Reading a nanobody interface one trial at a time

The target is a putative Se/S carrier protein-like domain-containing protein from Desulfuribacillus, possibly one domain of it.

Target sequence: MLMIFPTVHWTLCAEKALKSKELEHIVVPVPPHVNEGCGLGIKVDLILKDLVMQIFQQEQIPVEKILGGKC

Starting nanobody, numbered sequentially: QVQLQESGGGLVQAGGSLRLSCAASEHIFSTDSMGWFRQAPGKEREFVAAILKVDGSTYYADSVKGRFTISRDNAKRTQYLQMSSLKPEDTAVYYCAAIPPYRGGTELLESVYWGQGTQVTVSS

Predicted complex (target, then binder):
Amino acid sequence: MLMIFPTVHWTLCAEKALKSKELEHIVVPVPPHVNEGCGLGIKVDLILKDLVMQIFQQEQIPVEKILGGKC
Amino acid sequence: QVQLQESGGGLVQAGGSLRLSCAASEHIFSTDSMGWFRQAPGKEREFVAAILKVDGSTYYADSVKGRFTISRDNAKRTQYLQMSSLKPEDTAVYYCAAIPPYRGGTELLESVYWGQGTQVTVSS
Repeated sequence: MLMIFPTVHWTLCAEKALKSKELEHIVVPVPPHVNEGCGLGIKVDLILKDLVMQIFQQEQIPVEKILGGKC
Repeated sequence: QVQLQESGGGLVQAGGSLRLSCAASEHIFSTDSMGWFRQAPGKEREFVAAILKVDGSTYYADSVKGRFTISRDNAKRTQYLQMSSLKPEDTAVYYCAAIPPYRGGTELLESVYWGQGTQVTVSS
């Protein structure tokens, strides 16, 4: 799944949080047809979605949109 | 060979308690974060709880917060899920999970290794 954040600042905060927890992720450019958030997103395995969202909730990291999940 | 062995599942009345155990190989236990997922019939496998290797922090799905507690015993190379105040909605096959550490790179690598699962049935 691809997670999209409101700003580059929040994408970098999210990357830092995932790296500090040693969770697999990849920072990628957001596809051009996506009109939401900033131009950088984060890919993680869909199976880890709820764990990652709990980490972001605890760190107060906003997520704008999630792609490649259940939609 | 990598192995995760769950135990402790069974039938329990609503409001009851169970403790699930997962024994892991020495290599997994020394390197990987540990967790529990569950799958009810006709549903997708969902996250229940995790305990991270790097700092010992714990995370729970909203549906189980305050009722379930994950822990690990390094001497026994075992993680535990203490389940309390069980509800019929908690009925599922519970899977022990090993989460490999971040490895970096240009592609997502295998993110979770699974045990065989243990059935938990909560009757009303």

Every structure and every effect on binding described here is computed, not measured.

How does Leu52Phe/Leu109Gly change target engagement, with the starting design as the reference? Engagement is predicted to strengthen. In CDR2, Leu52 meets only target Lys21, whereas the larger Phe52 also reaches the target's hydrophobic Leu23, Leu51 and Ile55. In CDR3, Gly109 forms a backbone hydrogen bond to target Glu24, which Leu109 only grazes, although binder Arg103 loses its bonds to that glutamate. Either replacement could supply the gain. This variant becomes the reference.

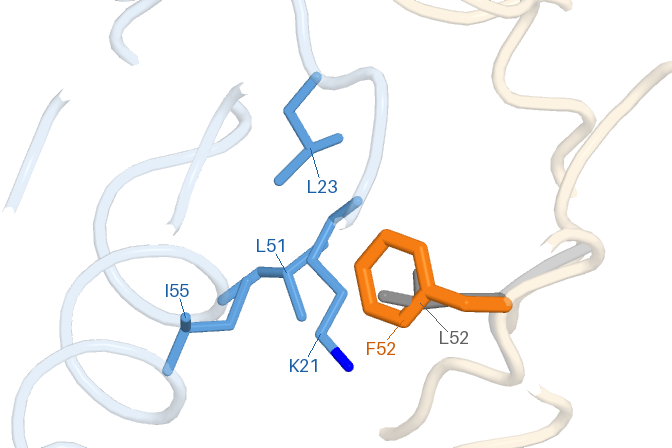
Leu52Phe beside target Lys21, Leu23, Leu51 and Ile55, with the old side chain gray, the new one orange and target residues blue. These views use one predicted model apiece and draw its polar contacts as dashes; the description keeps to bonds found in a majority of the models.

Does Asp32Asn/Lys53Arg/Tyr59Trp/Ile99Phe help or harm binding? It is predicted to help. Arg53 in CDR2 makes a salt bridge to target Glu22 that lysine does not. Trp59 gives up tyrosine's hydrogen bond to target Lys21 but lays a broader ring against the same residues: Lys21, Leu51, Gln54, Ile55 and Gln58. In CDR3, Phe99 settles against target Leu23, Leu48 and Leu51, a patch Ile99 hardly reaches. Position 32 in CDR1 has no lasting contact either way. Fuller hydrophobic burial and the new charge pair plausibly contribute, and all four replacements enter the reference.

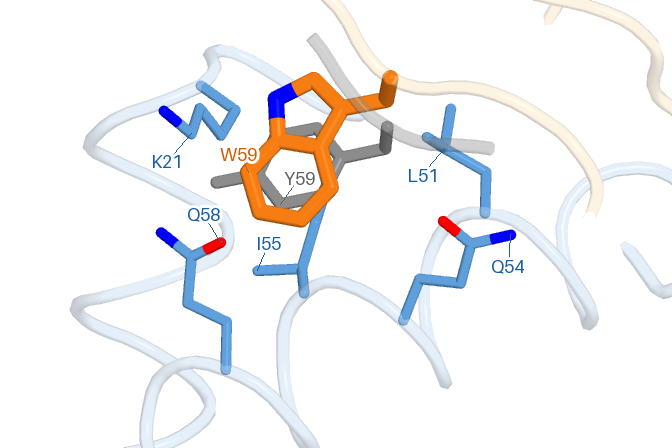
Tyr59Trp with target Lys21, Leu51, Gln54, Ile55 and Gln58.

What consequence does Phe52Leu/Arg53Lys/Trp59Tyr/Gly109Lys have? Modelled binding becomes weaker. Three CDR2 positions revert: Leu52 withdraws from target Leu23, Leu51 and Ile55, Lys53 drops the bridge to target Glu22, and Tyr59 regains its hydrogen bond to target Lys21. Lys109 keeps the backbone bond to target Glu24, so that bond does not require glycine. The loss probably lies in CDR2, and the reference stands.

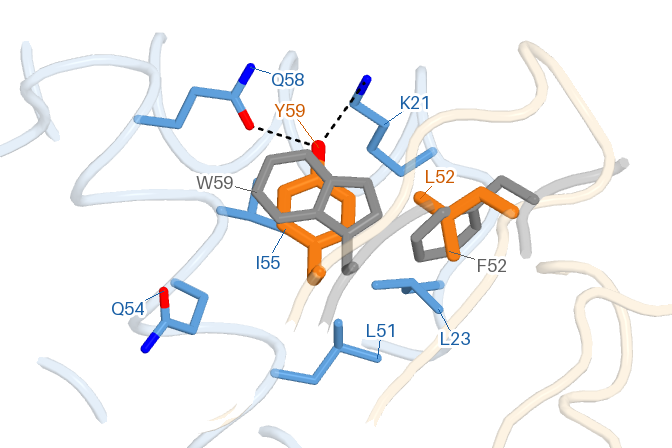
Trp59Tyr and Phe52Leu with target Lys21, Leu23, Leu51, Gln54, Ile55 and Gln58.

Is Phe52Trp/Phe99Trp/Tyr102Leu/Gly109Arg one to keep or cut? Cut it, as predicted binding is far worse. No reliable complex emerges, leaving no new contacts to read. Phe52 and Phe99 share target Leu23 and Leu51, so two tryptophans might crowd that patch. However, the variant also removes the CDR3 ring of Tyr102 from target Lys19, Glu22 and His25 and adds a long side chain at 109.

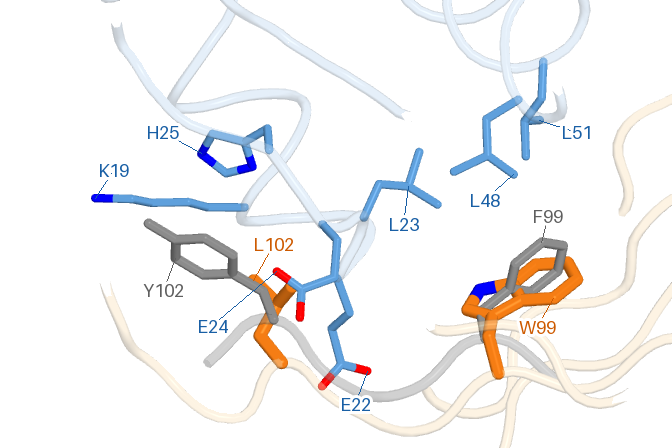
Tyr102Leu and Phe99Trp with target Lys19, Glu22, Leu23, Glu24, His25, Leu48 and Leu51.

Does Ser33Gly/Phe52Trp/Thr106Gly/Glu107Ser retain, exceed or fall short of the reference's binding? It is predicted to fall far short. Trp52 hydrogen-bonds to the backbone of target Lys21 but loses target Ile55. Nearby, binder Ala50 leaves target Leu51, and binder Arg53 and Val54 leave target Glu22, suggesting that the bulkier ring displaces CDR2. The other three positions have little contact to lose, though glycines in CDR1 and CDR3 could loosen those loops.

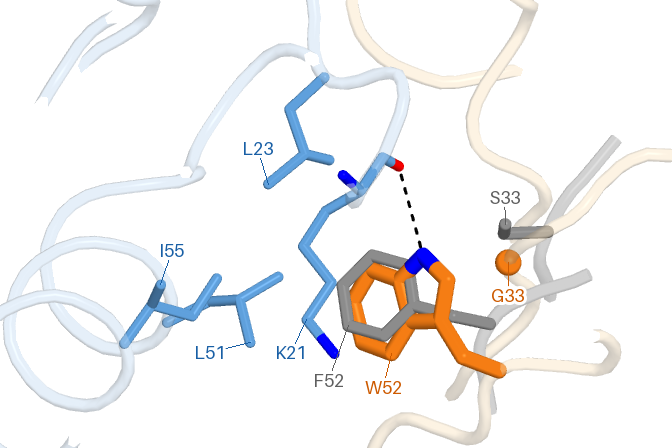
Phe52Trp and Ser33Gly with target Lys21, Leu23, Leu51 and Ile55.

What should Pro101Val/Glu107Thr do to engagement? It probably weakens it. Both CDR3 positions only skim the target, before and after. Binder Pro100 gains a backbone hydrogen bond to target Glu24, while binder Arg45 loses target Ile47 and binder Ser111 loses target Asp45. These scattered shifts suggest that Pro101 helps hold the loop's shape, although its replacement is not tested alone.

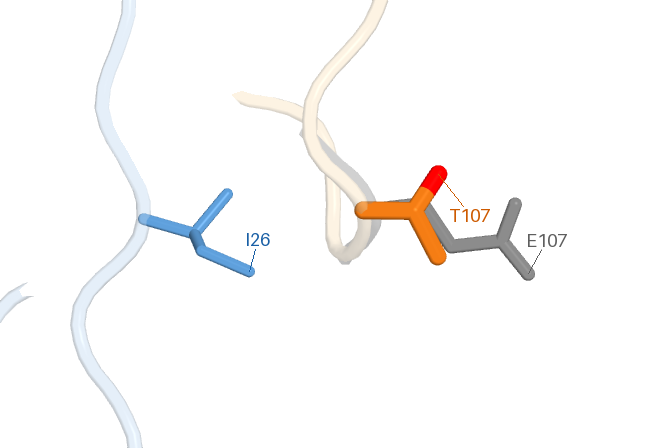
Glu107Thr near target Ile26.

Does Val54Ile/Phe99Arg/Pro101Leu/Gly105Ile help or harm? It is predicted to harm binding severely, and the nanobody finds no dependable placement. Arginine at 99 would put a charge where phenylalanine lies among target Leu23, Leu48 and Leu51, a likely cost. Replacing CDR3's Pro101 and Gly105 could also reshape the loop, while Ile54 merely enlarges a CDR2 side chain beside target Glu22.

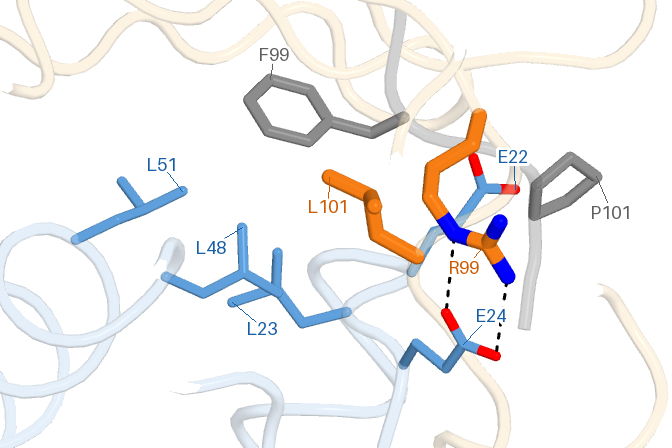
Phe99Arg and Pro101Leu with target Glu22, Leu23, Glu24, Leu48 and Leu51.

What follows from Arg103Leu/Glu107Gln? Computed binding becomes weaker. Arg103 in CDR3 only brushes target Glu24, and Leu103 has no lasting contact. Gln107 stays as peripheral as the glutamate, and binder Tyr102 even gains contact with target Glu24. The contacts do not explain the decline, though losing a positive charge near that acidic residue may matter.

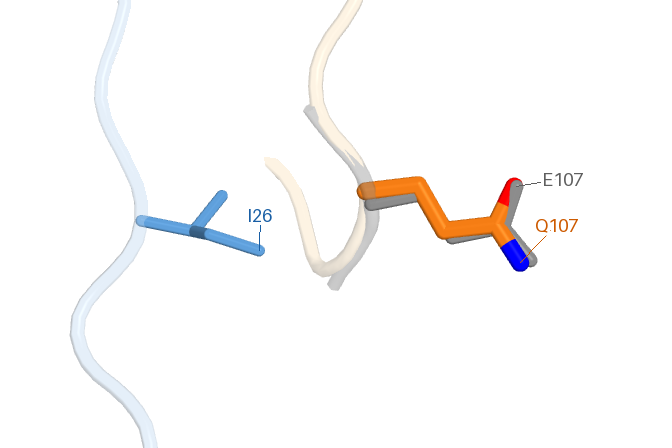
Glu107Gln near target Ile26.

What is the call on Phe52Ile/Thr106Val? It is a matter of indifference, since predicted binding is about flat. Ile52 keeps only target Lys21 of phenylalanine's partners, and binder Ser57 loses its hydrogen bond to that lysine. Val106, like threonine, just grazes target Ile26. The wider reach of Phe52 therefore seems dispensable here, perhaps because Trp59 and Phe99 cover the same hydrophobic residues. The reference keeps Phe52 and Thr106.

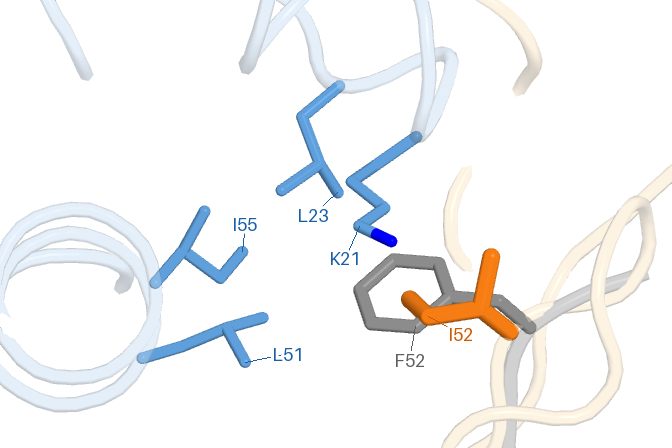
Phe52Ile with target Lys21, Leu23, Leu51 and Ile55.

How does Ser33Tyr/Ala50Gln/Phe99Ile measure up to the reference? It falls far short in the prediction, with no trustworthy docking. Ile99 alone seems an unlikely cause, since the starting design docks with it. More suspect are the two enlargements: Gln50 puts a longer, polar side chain where CDR2's alanine meets target Leu51, and Tyr33 puts a ring where CDR1's serine lies near target Lys21.

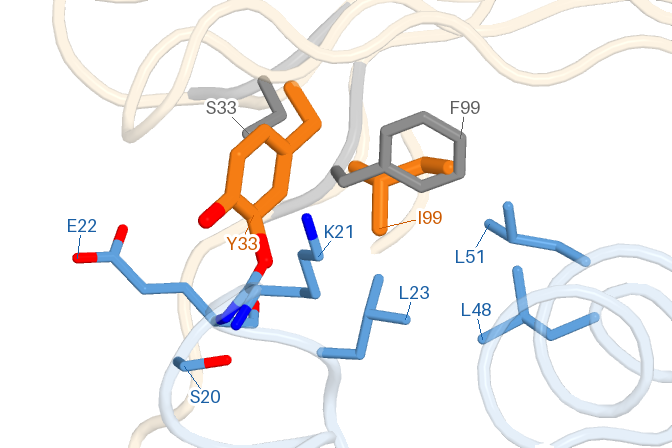
Phe99Ile and Ser33Tyr with target Ser20, Lys21, Glu22, Leu23, Leu48 and Leu51.

What is the outlook for Pro101Tyr/Ser111His? Engagement is expected to be much weaker. Ser111 in CDR3 nestles against target Asp45 and Leu48, whereas the larger histidine only skims Asp45. Tyr101 adds little contact. As with Val101, binder Pro100 bonds to target Glu24 and binder Arg45 leaves target Ile47. That repetition hints at a rearrangement caused by losing proline, possibly compounded by a poor fit at 111.

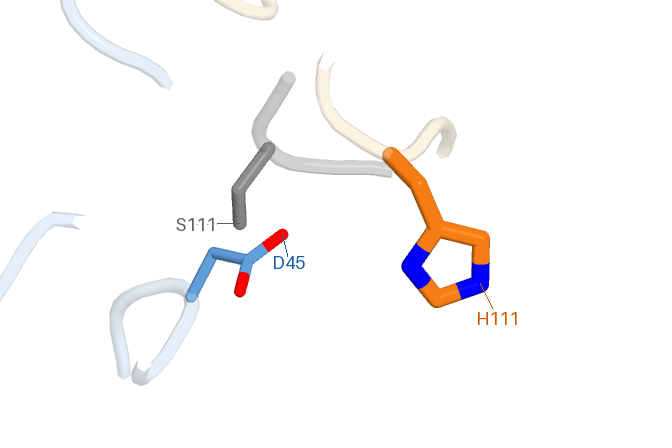
Ser111His near target Asp45, with the old binder laid onto the new pose.

Does Ser33Tyr/Asp55Leu/Tyr102Trp/Leu108Ala help or harm? It harms predicted binding greatly, leaving no credible binding mode. Leucine cannot form the salt bridge from CDR2's Asp55 to target Lys21, and alanine is probably too short to match the reach of CDR3's Leu108 to target Glu24, His25 and Val44. With larger side chains at 33 and 102 as well, the blame cannot be apportioned.

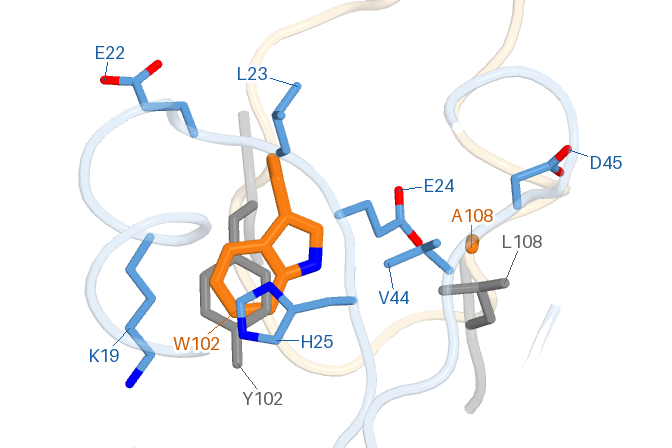
Tyr102Trp and Leu108Ala with target Lys19, Glu22, Leu23, Glu24, His25, Val44 and Asp45.

What consequence does Val54Lys/Tyr102Ile/Glu107Thr have? Modelled binding becomes stronger. Ile102 keeps target Lys19 and Glu22, trades target His25 for hydrophobic Leu23, and gives up a backbone hydrogen bond to Glu22. Binder Arg103 regains a backbone bond to target Glu24. Lys54 rests against target Glu22 as valine does, adding a complementary charge without a salt bridge. Thr107 remains peripheral, and its presence in both a weaker and a stronger variant leaves its role uncertain. All three replacements join the reference.

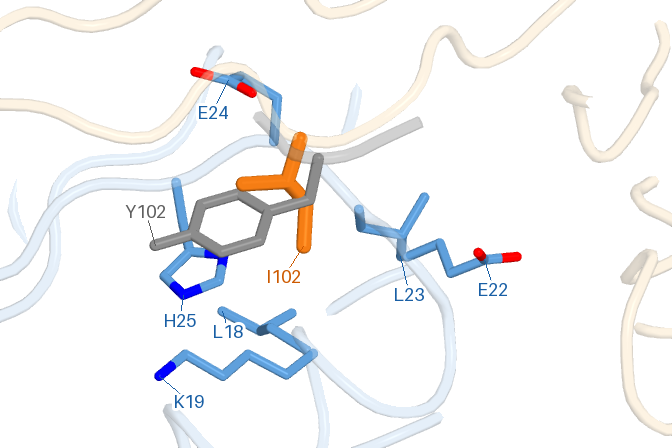
Tyr102Ile with target Leu18, Lys19, Glu22, Leu23, Glu24 and His25.

Should Phe52Val/Asp55Lys be kept or cut? It should be cut, because predicted binding drops sharply and no convincing complex forms. Lys55 sets a positive charge where aspartate pairs with target Lys21, probably turning attraction into repulsion. Val52 also shrinks a hydrophobic contact, but the earlier tolerance of isoleucine there makes the charge reversal the stronger suspect.

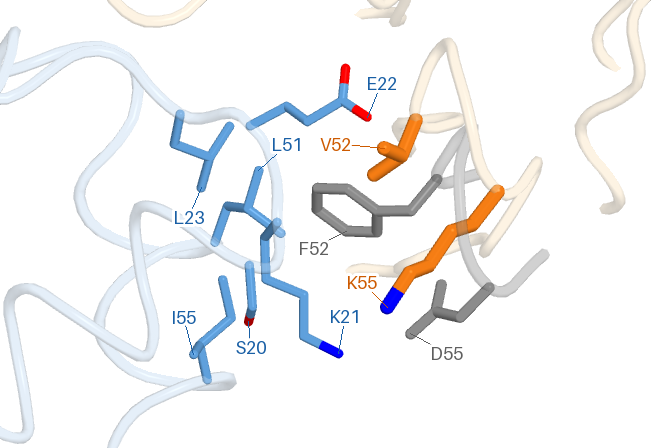
Phe52Val and Asp55Lys with target Ser20, Lys21, Glu22, Leu23, Leu51 and Ile55.

Where does Phe52Pro/Arg53Tyr/Lys54Glu/Ile102Phe stand against the reference? Its computed binding falls far short. The nanobody docks differently, with Pro52 against target Val8, His9 and Leu12, Glu54 against target Thr7, Phe102 against target Gly37, and Tyr53 making no lasting contact. Removing two positive charges beside target Glu22, adding a negative one and putting proline into CDR2 plausibly spoil the original fit.

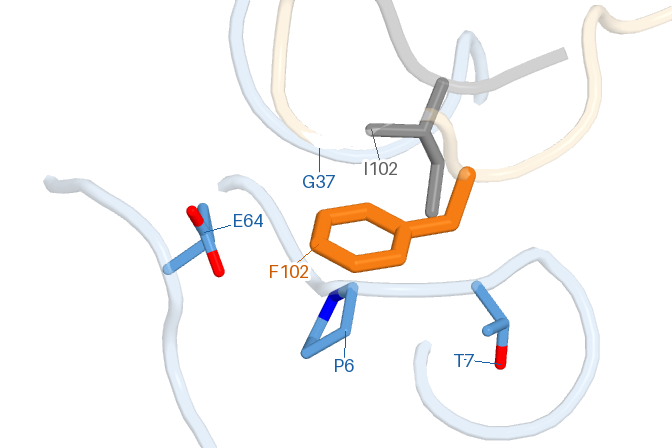
Ile102Phe with target Pro6, Thr7, Gly37 and Glu64, the old binder laid onto the new pose.

What should Ile102Pro/Glu110Pro do to engagement? It probably changes little. Pro102 loses target Lys19, keeps Glu22 and Leu23, and adds Glu24 and His25. Position 110 in CDR3 only brushes target Glu24 as either residue. The loop appears to accept both prolines, with one compact nonpolar side chain standing in for another at 102. The reference is unchanged.

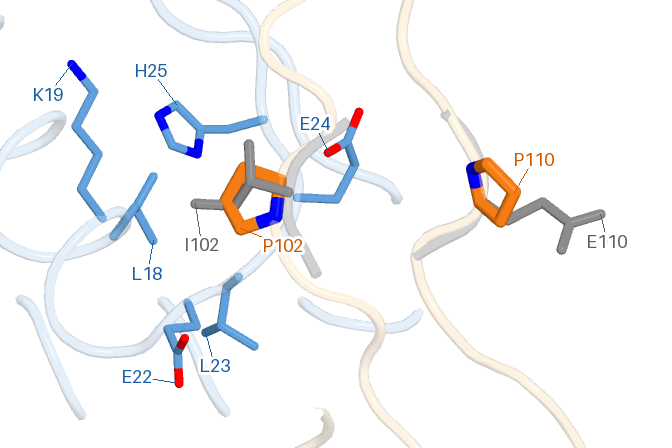
Ile102Pro and Glu110Pro with target Leu18, Lys19, Glu22, Leu23, Glu24 and His25.

Does Asp55Glu/Leu108Gln help or harm? It is predicted to do great harm. Glu55 preserves the salt bridge to target Lys21, though binder Ser57 loses its hydrogen bond there. Polar Gln108 holds none of leucine's contacts with target Glu24, His25, Ile26 and Val44. Binder Ile102 also leaves target Leu23, and binder Gly109 loses its bond to target Glu24. Losing a hydrophobic anchor for CDR3 is the likelier cause, though the longer acid may contribute.

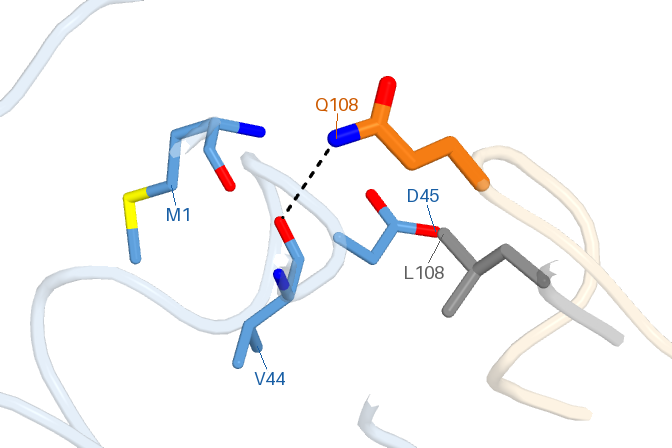
Leu108Gln with target Met1, Val44 and Asp45, the old binder laid onto the new pose.

The best design overall is the reference set by the thirteenth trial, carrying Asp32Asn/Leu52Phe/Lys53Arg/Val54Lys/Tyr59Trp/Ile99Phe/Tyr102Ile/Glu107Thr/Leu109Gly. It is predicted to bind far better than the start, with a confidently modelled interface.

Final sequence: QVQLQESGGGLVQAGGSLRLSCAASEHIFSTNSMGWFRQAPGKEREFVAAIFRKDGSTWYADSVKGRFTISRDNAKRTQYLQMSSLKPEDTAVYYCAAFPPIRGGTTLGESVYWGQGTQVTVSS

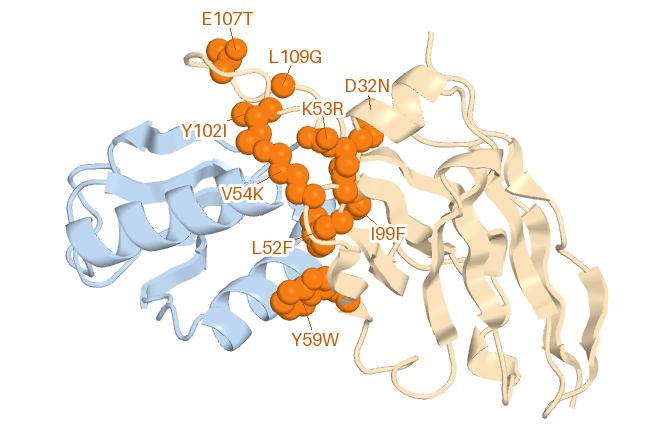
The final complex, with the target pale blue, the binder pale orange and side chains that differ from the start as orange spheres.

The predictions favor hydrophobic cover over target Leu23, Leu48, Leu51 and Ile55, supplied by binder Phe52, Trp59 and Phe99 around a small Ala50, with isoleucine tolerated at 52. Framework Phe37, Arg45, Phe47 and Trp114 extend that cover to target Ile47, Asp50 and Leu51. They also favor matched charges in CDR2: Asp55 for target Lys21, and Arg53 and Lys54 beside target Glu22. In CDR3 they favor a compact nonpolar residue at 102, leucine at 108 against target Ile26 and Val44, a small Ser111 at target Asp45, and backbone bonds from 103 and 109 to target Glu24.

Because replacements come in groups, the warnings are inferences. The predictions argue against tryptophan at 52 or 99, charge at 99, bulk at 33, 50 or 111, replacing Asp55, Pro101 or Arg103, and a short or polar side chain at 108.